# A helical minibinder against a phosphatidylethanolamine-binding protein

The starting design is a 68-residue helical minibinder that rests three of its helices against the phosphatidylethanolamine-binding protein 1-like protein of Callorhinchus milii.

Target sequence: MAVADVADWDKMSLTDVDEAPAAGLKVKFNGLEITKMGQTLTPTQVKNLPLFINWKGMKPKSLYTLLLVDLDAPSRQNPTAREWFHFMLNDMKGNDLDTGIVQTEFISAMPPQNSGLHRYVWLVYEQTEKLGIREAIIGSDQIERRAKFKTATFRKQFDMGPPVAGTCFQAEWDSYVTTLQKKLFGM

Starting design: MSRRRRILREMFDPYADEVEEDAAVLREVAERKGISGEDLSAAIAALAMGWSLRETLREFFGVDDPNQ

This is the structural model for those sequences.
Amino acid sequence: MAVADVADWDKMSLTDVDEAPAAGLKVKFNGLEITKMGQTLTPTQVKNLPLFINWKGMKPKSLYTLLLVDLDAPSRQNPTAREWFHFMLNDMKGNDLDTGIVQTEFISAMPPQNSGLHRYVWLVYEQTEKLGIREAIIGSDQIERRAKFKTATFRKQFDMGPPVAGTCFQAEWDSYVTTLQKKLFGM
Amino acid sequence: MSRRRRILREMFDPYADEVEEDAAVLREVAERKGISGEDLSAAIAALAMGWSLRETLREFFGVDDPNQ
């Protein structure tokens, strides 16, 4: 019930990131859920990781990769940094966020002022095995290492099929973006 | 089981070092011109999201080039 309809994936041009997922991804924040594909939210509303995720067909004993990307960096009209990589958690057992390995630390939605709405896409991929990534994690202070991520190429190179779940929200600048930038890069 | 190397770093922009270099320029100019930490933070974020160094200097620092 409380999930965006995957039939709307193409209407939001989300094939720009990957194929339509098998199911809508349930994403719950404090007092908030995504119920419409491309639902407009504020950076303030999505400043924290979700409290809970789920999807139809979730297997409690399987391993999953969860990730978040911005398709429209620096803007939808001129997305020269597409896809901007916000978060990745791999080897997550079922939908238990606490069991996963944070490979890329979360940076919340940070759309530049006057850049309009950006499409932020949550995706879940089913793993066939542990990913075995040996590289150092990408810290929340490493903003320069996040541009032009190739989500579909990544999942294929790691032998994962099309996404099993996904959803999309849109956000444009609000004053929390200034607070986040000071936190990440301020003195 | 694929024998292909599985390297996450290859999924990102190969020119990330240029962003670091441009960020270093922003920090140098900010120190020299007395730019606020808030404006510097916003400028570095814009650069990382695909703005050119020139656009970033103009919008956030009010200058046309790093030697100004």

Helix 1 sets L8, M11 and F12 against a hydrophobic patch around the target's F85, F149 and F154. Helix 2 passes the target's acidic E144. Helix 3 runs from the target's K182 to its W84 and M110, and the following loop lays W51 on the target's P74. Throughout, residues numbered 70 or above are the target's, and the rest are the binder's.

All structures and effects here come from computation, not from experiment. Each variant is compared with the template, the best design so far.

## Helices 1 and 2 and the loop at position 51

A16→K/V19→D lowers predicted affinity. In the template, V19 leans on the target's E144 and A16 grazes E144 and R145. The variant cannot be placed reliably, so repulsion between aspartate and E144 is only a possible cause.

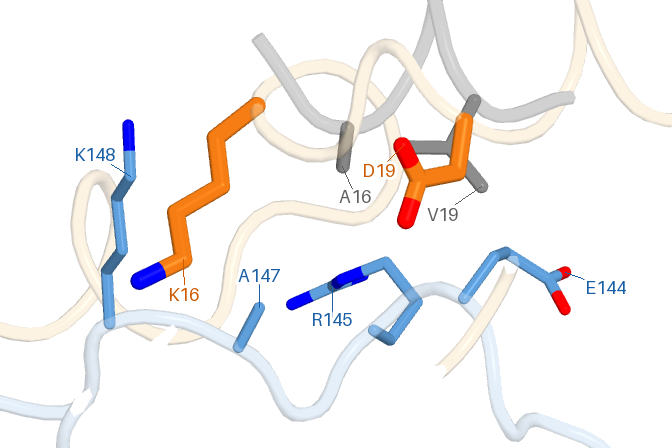
A16→K/V19→D laid onto the template's pose near E144 and R145, with old side chains gray, new ones orange and target residues blue. In every panel, a dashed line is a polar contact in that particular model; a bond that most other predictions lack is treated as absent in the text.

With F12→Y/E38→P, predicted affinity is also lower, and no dependable pose emerges. Tyrosine would bring a hydroxyl among the target's F85, I138 and F149. Proline gives up E38's salt bridge to K182 and may disturb helix 3. Either could be responsible.

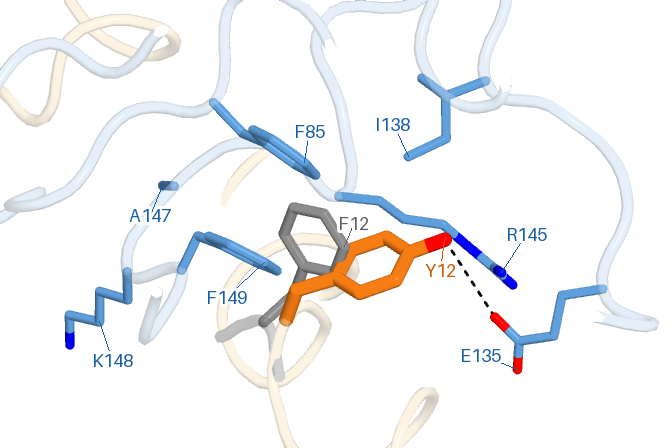
F12→Y among the target's F85, I138 and F149.

A23→R/W51→Y raises predicted affinity and becomes the template. A23 has no lasting contact, whereas the long, positive arginine forms a salt bridge with the target's E144. Tyrosine keeps the contact with P74 and adds P112, in keeping with how well aromatic rings stack on proline. Both mutations plausibly contribute.

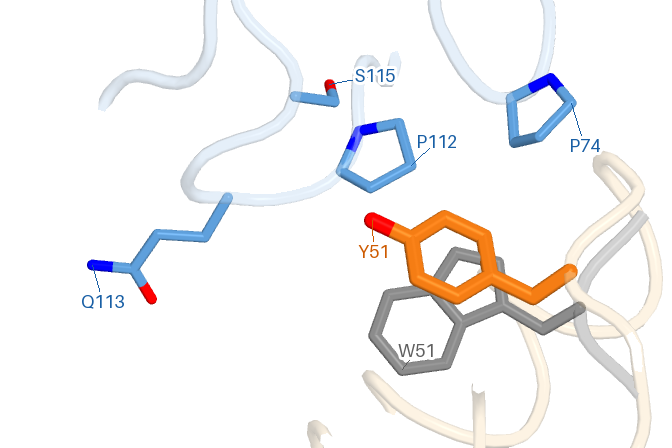
W51→Y beside the target's P74 and P112.

## The W84 pocket and the phenylalanine patch

For I7→F/M49→Q/E59→R, predicted affinity is higher, and all three mutations are carried forward. Glutamine retains methionine's packing against the target's W84, M110 and P112, and its amide adds a hydrogen bond to the M110 backbone. F7 lies against T153, F154 and Q157, where I7 meets Q157 and F158. R59 only brushes Q113 and N114, making it the least obvious contributor.

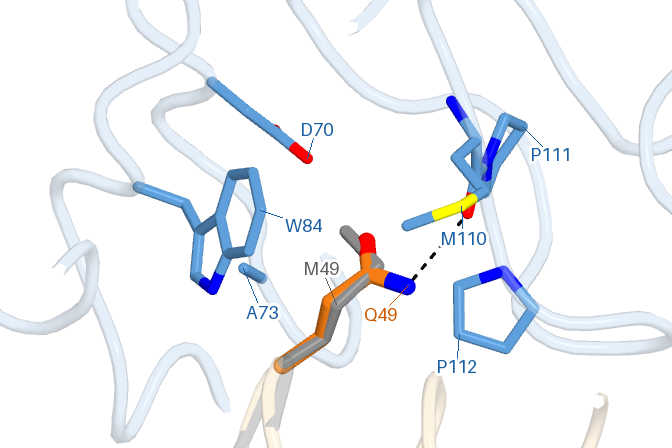
M49→Q among the target's W84, M110 and P112.

M11→F/A48→E/Q49→M/G50→Y gives much lower predicted affinity. In the template, M11 rests on the target's F149 and K150, while the backbones of A48 and G50 hydrogen-bond to W84 and T80. Larger residues may not fit so close, and methionine cannot make Q49's hydrogen bond. Without a trustworthy pose, this remains inference.

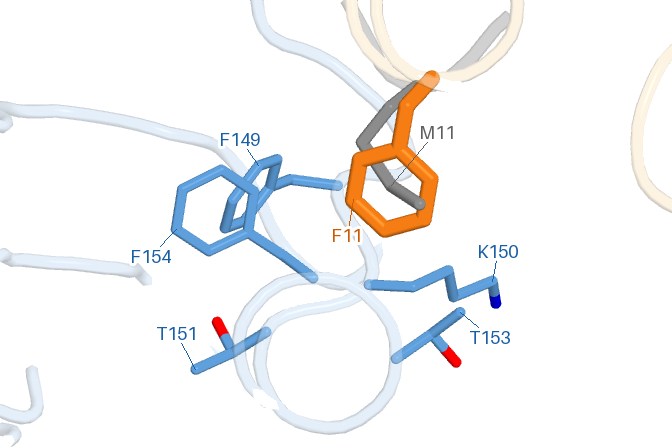
M11→F near the target's F149, K150 and F154.

Predicted affinity is lower for V19→A/R23→P/A46→S/Y51→M. Positions 19 and 23 both let go of the target's E144, and proline may distort helix 2. Since M51 still touches both P74 and P112, and S46 gains P112, the helix 2 mutations are the likelier cause.

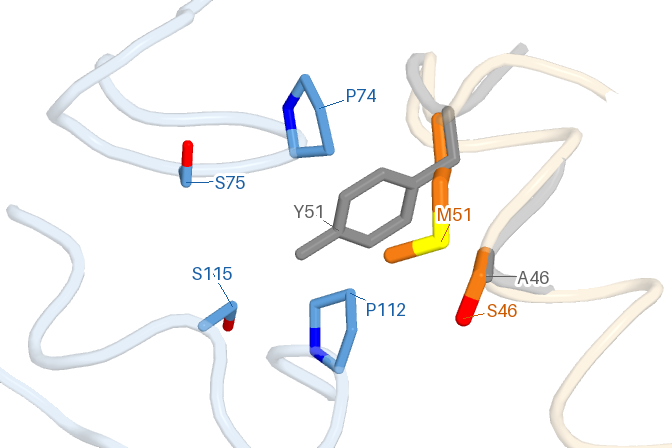
Y51→M/A46→S beside the target's P74 and P112.

F7→K/Q49→N lowers predicted affinity sharply and leaves the pose uncertain. Lysine puts a charge where a ring had met the target's F154. Asparagine keeps the amide but is one carbon shorter, perhaps too short to reach the M110 backbone.

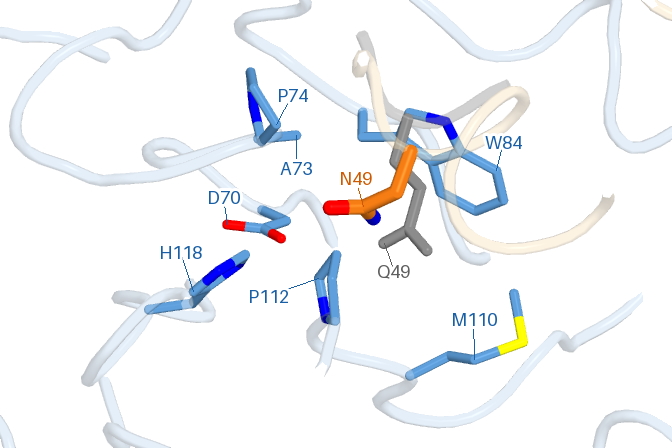
Q49→N near the target's W84, M110 and P112.

L8→Y/F12→V/A42→V/R59→L likewise has much lower predicted affinity, with no reliable placement. The template's L8 nestles among the target's I133, E135, F154 and F158, and F12 against F85, I138, F149 and F154. Reshaping both may spoil the fit, whereas A42 and R59 have little contact to lose.

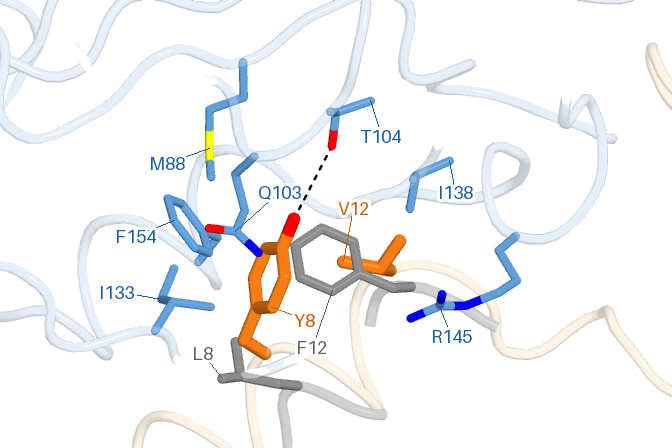
L8→Y/F12→V near the target's I133, I138 and F154.

A45→S/Y51→E leaves predicted affinity about the same, and the template stays. Serine hydrogen-bonds to the target's Q181 but loses alanine's contacts with M110 and F185. Glutamate only skims P74. New contacts, including A46 with P112 and R59 with the Q113 backbone, may offset the lost packing.

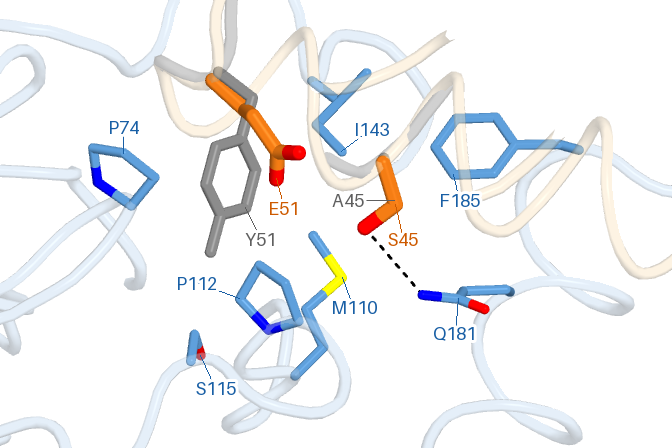
A45→S/Y51→E with the target's Q181, P74 and P112.

With R5→Y/F7→T/L8→F/Q49→W, predicted affinity is far lower. Position 5 stays peripheral, and T7 loses the target's T153, F154 and Q157. F8 reaches toward F85 and M88, and W49 spreads onto A73 and P74 but lacks the hydrogen bond to M110. The added bulk apparently does not repay the losses.

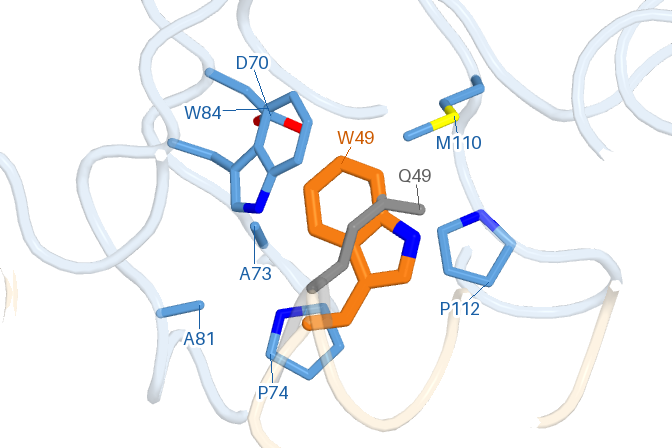
Q49→W among the target's A73, P74, W84 and M110.

V19→H/S41→D/Q49→I/G50→H also lowers predicted affinity greatly. The mutations alter the residues facing the target's E144 and Q181, remove the amide that bonds to M110, and enlarge the glycine beside T80. The variant has no convincing pose, so contacts cannot apportion the loss.

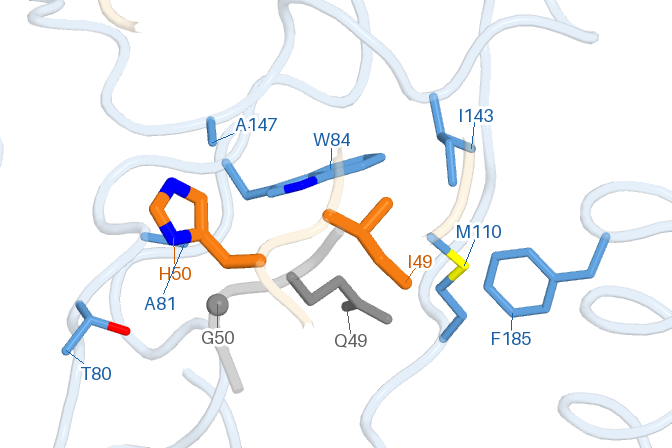
Q49→I/G50→H near the target's T80, W84 and M110.

Predicted affinity is lower with E20→K/Q49→I. Lysine removes a negative charge beside the target's E144 but hardly reaches that residue. Isoleucine keeps the pocket contacts and adds A73 and P74, yet cannot hydrogen-bond to M110, which is the more plausible cost.

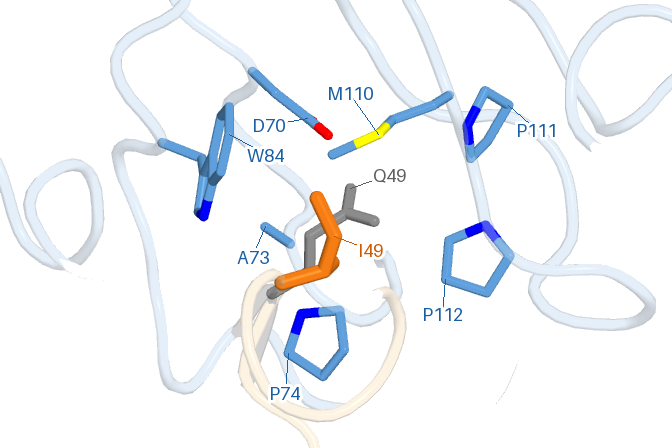
Q49→I among the target's A73, P74, W84 and M110.

## The surfaces around K182 and E144

V19→I/G37→D/E38→D/S41→A has higher predicted affinity and becomes the template. I19 still leans on the target's E144, and D38 preserves the salt bridge to K182. D37 now touches M187, and A41 adds K182 and M187 to serine's contact with Q181. This broader packing may explain the gain, although the binder's Y15 also acquires a hydrogen bond to K148.

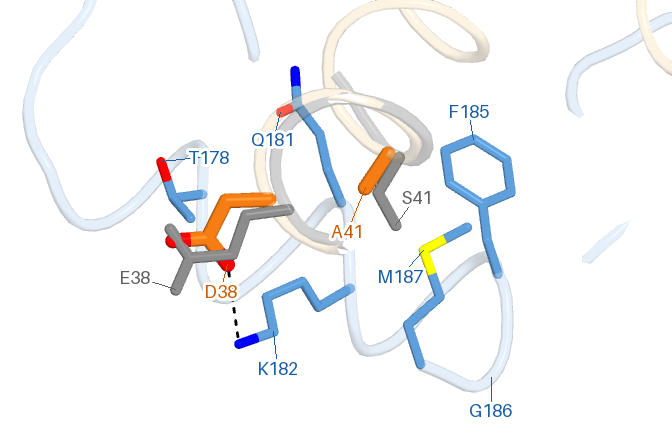
S41→A/E38→D against the target's T178, Q181, K182 and M187.

After F12→E/D38→E, predicted affinity is essentially unchanged, and neither mutation is kept. Either acid at 38 pairs with the target's K182. E12, however, abandons F85, I138 and F149, while the binder's R6 and F7 find new contacts at R134 and E135. The contacts do not fully explain why losing the ring costs so little.

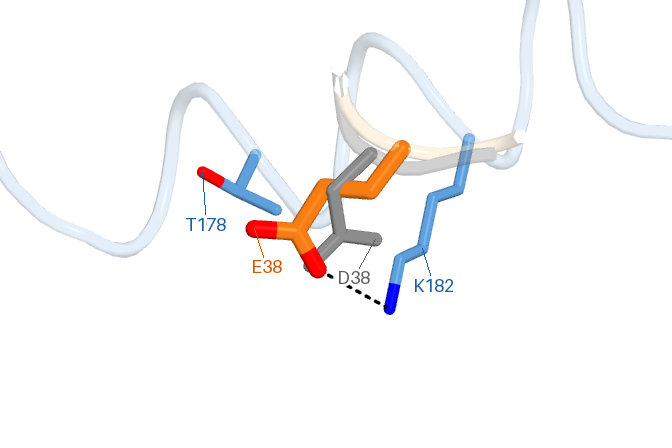
D38→E beside the target's T178 and K182.

I19→Y/Q49→I makes predicted affinity much lower. Isoleucine again forfeits the hydrogen bond to the target's M110. Tyrosine still meets E144, but the binder's R23 loses F185 and A41 loses M187, suggesting that the larger ring may unsettle nearby packing.

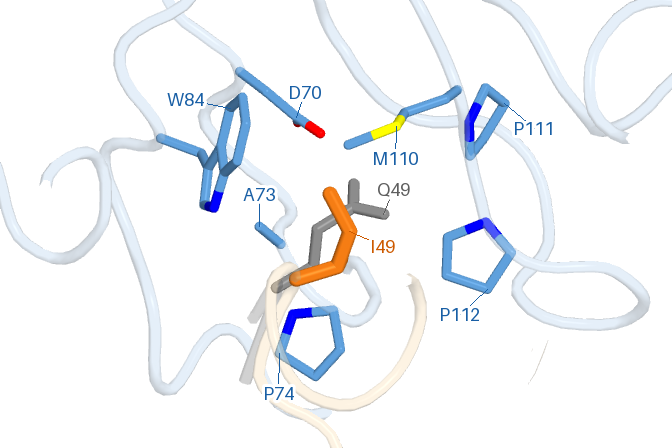
Q49→I with the target's W84, M110 and P112.

E20→L/D65→S yields higher predicted affinity and is the new template. Leucine replaces a like charge next to the target's E144 with an uncharged side chain that rests against it, and the binder's A16 settles there too. Position 65 has no stable target contact before or after, so relief of repulsion at 20 is the likely reason.

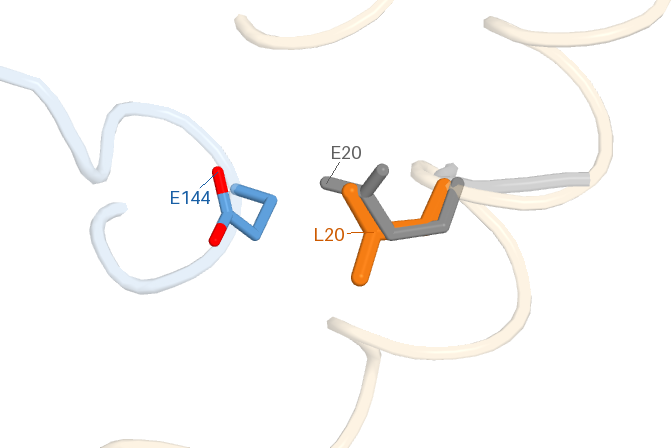
E20→L beside the target's E144.

For M11→E/A16→G/G50→Q, predicted affinity is far lower, and the binder shifts. E11 loses the target's F149, K150 and T153, and G16 loosens from E144. Q50 touches A81 in place of glycine's backbone hydrogen bond to T80. The binder's L8 and F12 shed contacts too, so the disruption seems to spread along helix 1.

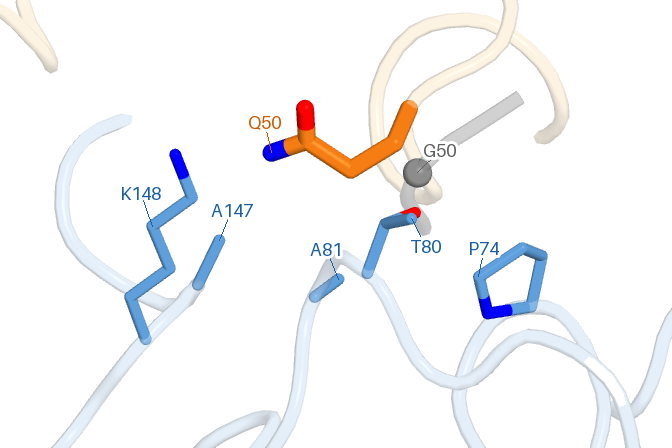
G50→Q near the target's T80 and A81.

R5→E/D13→N/I19→A/E28→R lowers predicted affinity. Neutral N13 stays against the target's R145 but loses the salt bridge, and A19 offers E144 less surface. E5 gains a salt bridge to R134, seemingly too little compensation, while position 28 remains out of contact.

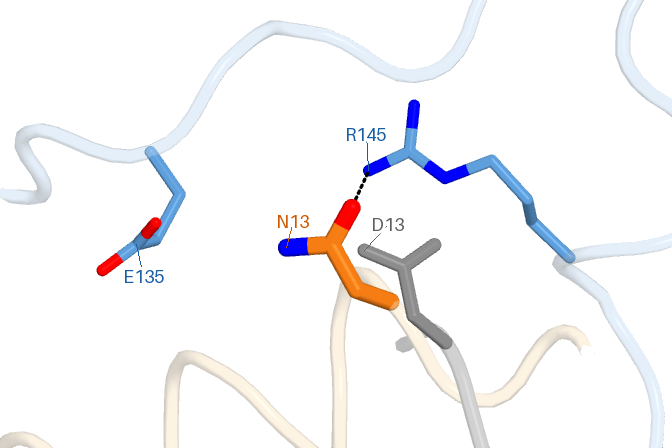
D13→N near the target's E135 and R145.

## The whole interface

The best design carries I7→F/V19→I/E20→L/A23→R/G37→D/E38→D/S41→A/M49→Q/W51→Y/E59→R/D65→S. Its predicted affinity is far higher than the starting design's, and its interface is modelled with confidence.

Final design: MSRRRRFLREMFDPYADEILEDRAVLREVAERKGISDDDLAAAIAALAQGYSLRETLRRFFGVDSPNQ

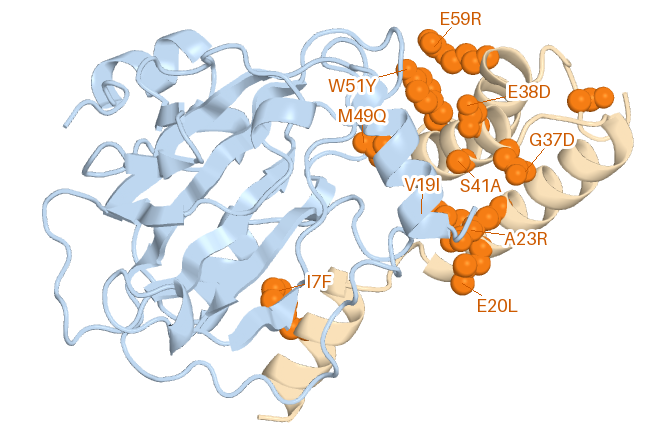
The final complex, with the target pale blue, the binder pale orange and side chains that differ from the start as orange spheres.

Because no mutation appears alone, this target's preferences are inferred. At the W84 pocket, the predictions favor glutamine at binder position 49, which both packs and hydrogen-bonds to the M110 backbone. Every variant that replaces it has lower predicted affinity. They also favor keeping its neighbors A48 and G50 small. Tyrosine at 51 suits P74 and P112 but appears replaceable.

Around the target's E144, the predictions favor medium aliphatic side chains at 19 and 20 and arginine at 23, with D13 pairing with R145. Along helix 3, they favor alanine at 41 and either acid at 38, opposite K182. On helix 1, they favor hydrophobic F7, L8 and M11 against the phenylalanine patch, while F12 may matter less than its contacts suggest.

The predictions argue against acids facing E144, proline in the contacting helices, charges at 7 or 11, bulk at 48 or 50, and trading the hydrogen bond at 49 for more hydrophobic contact.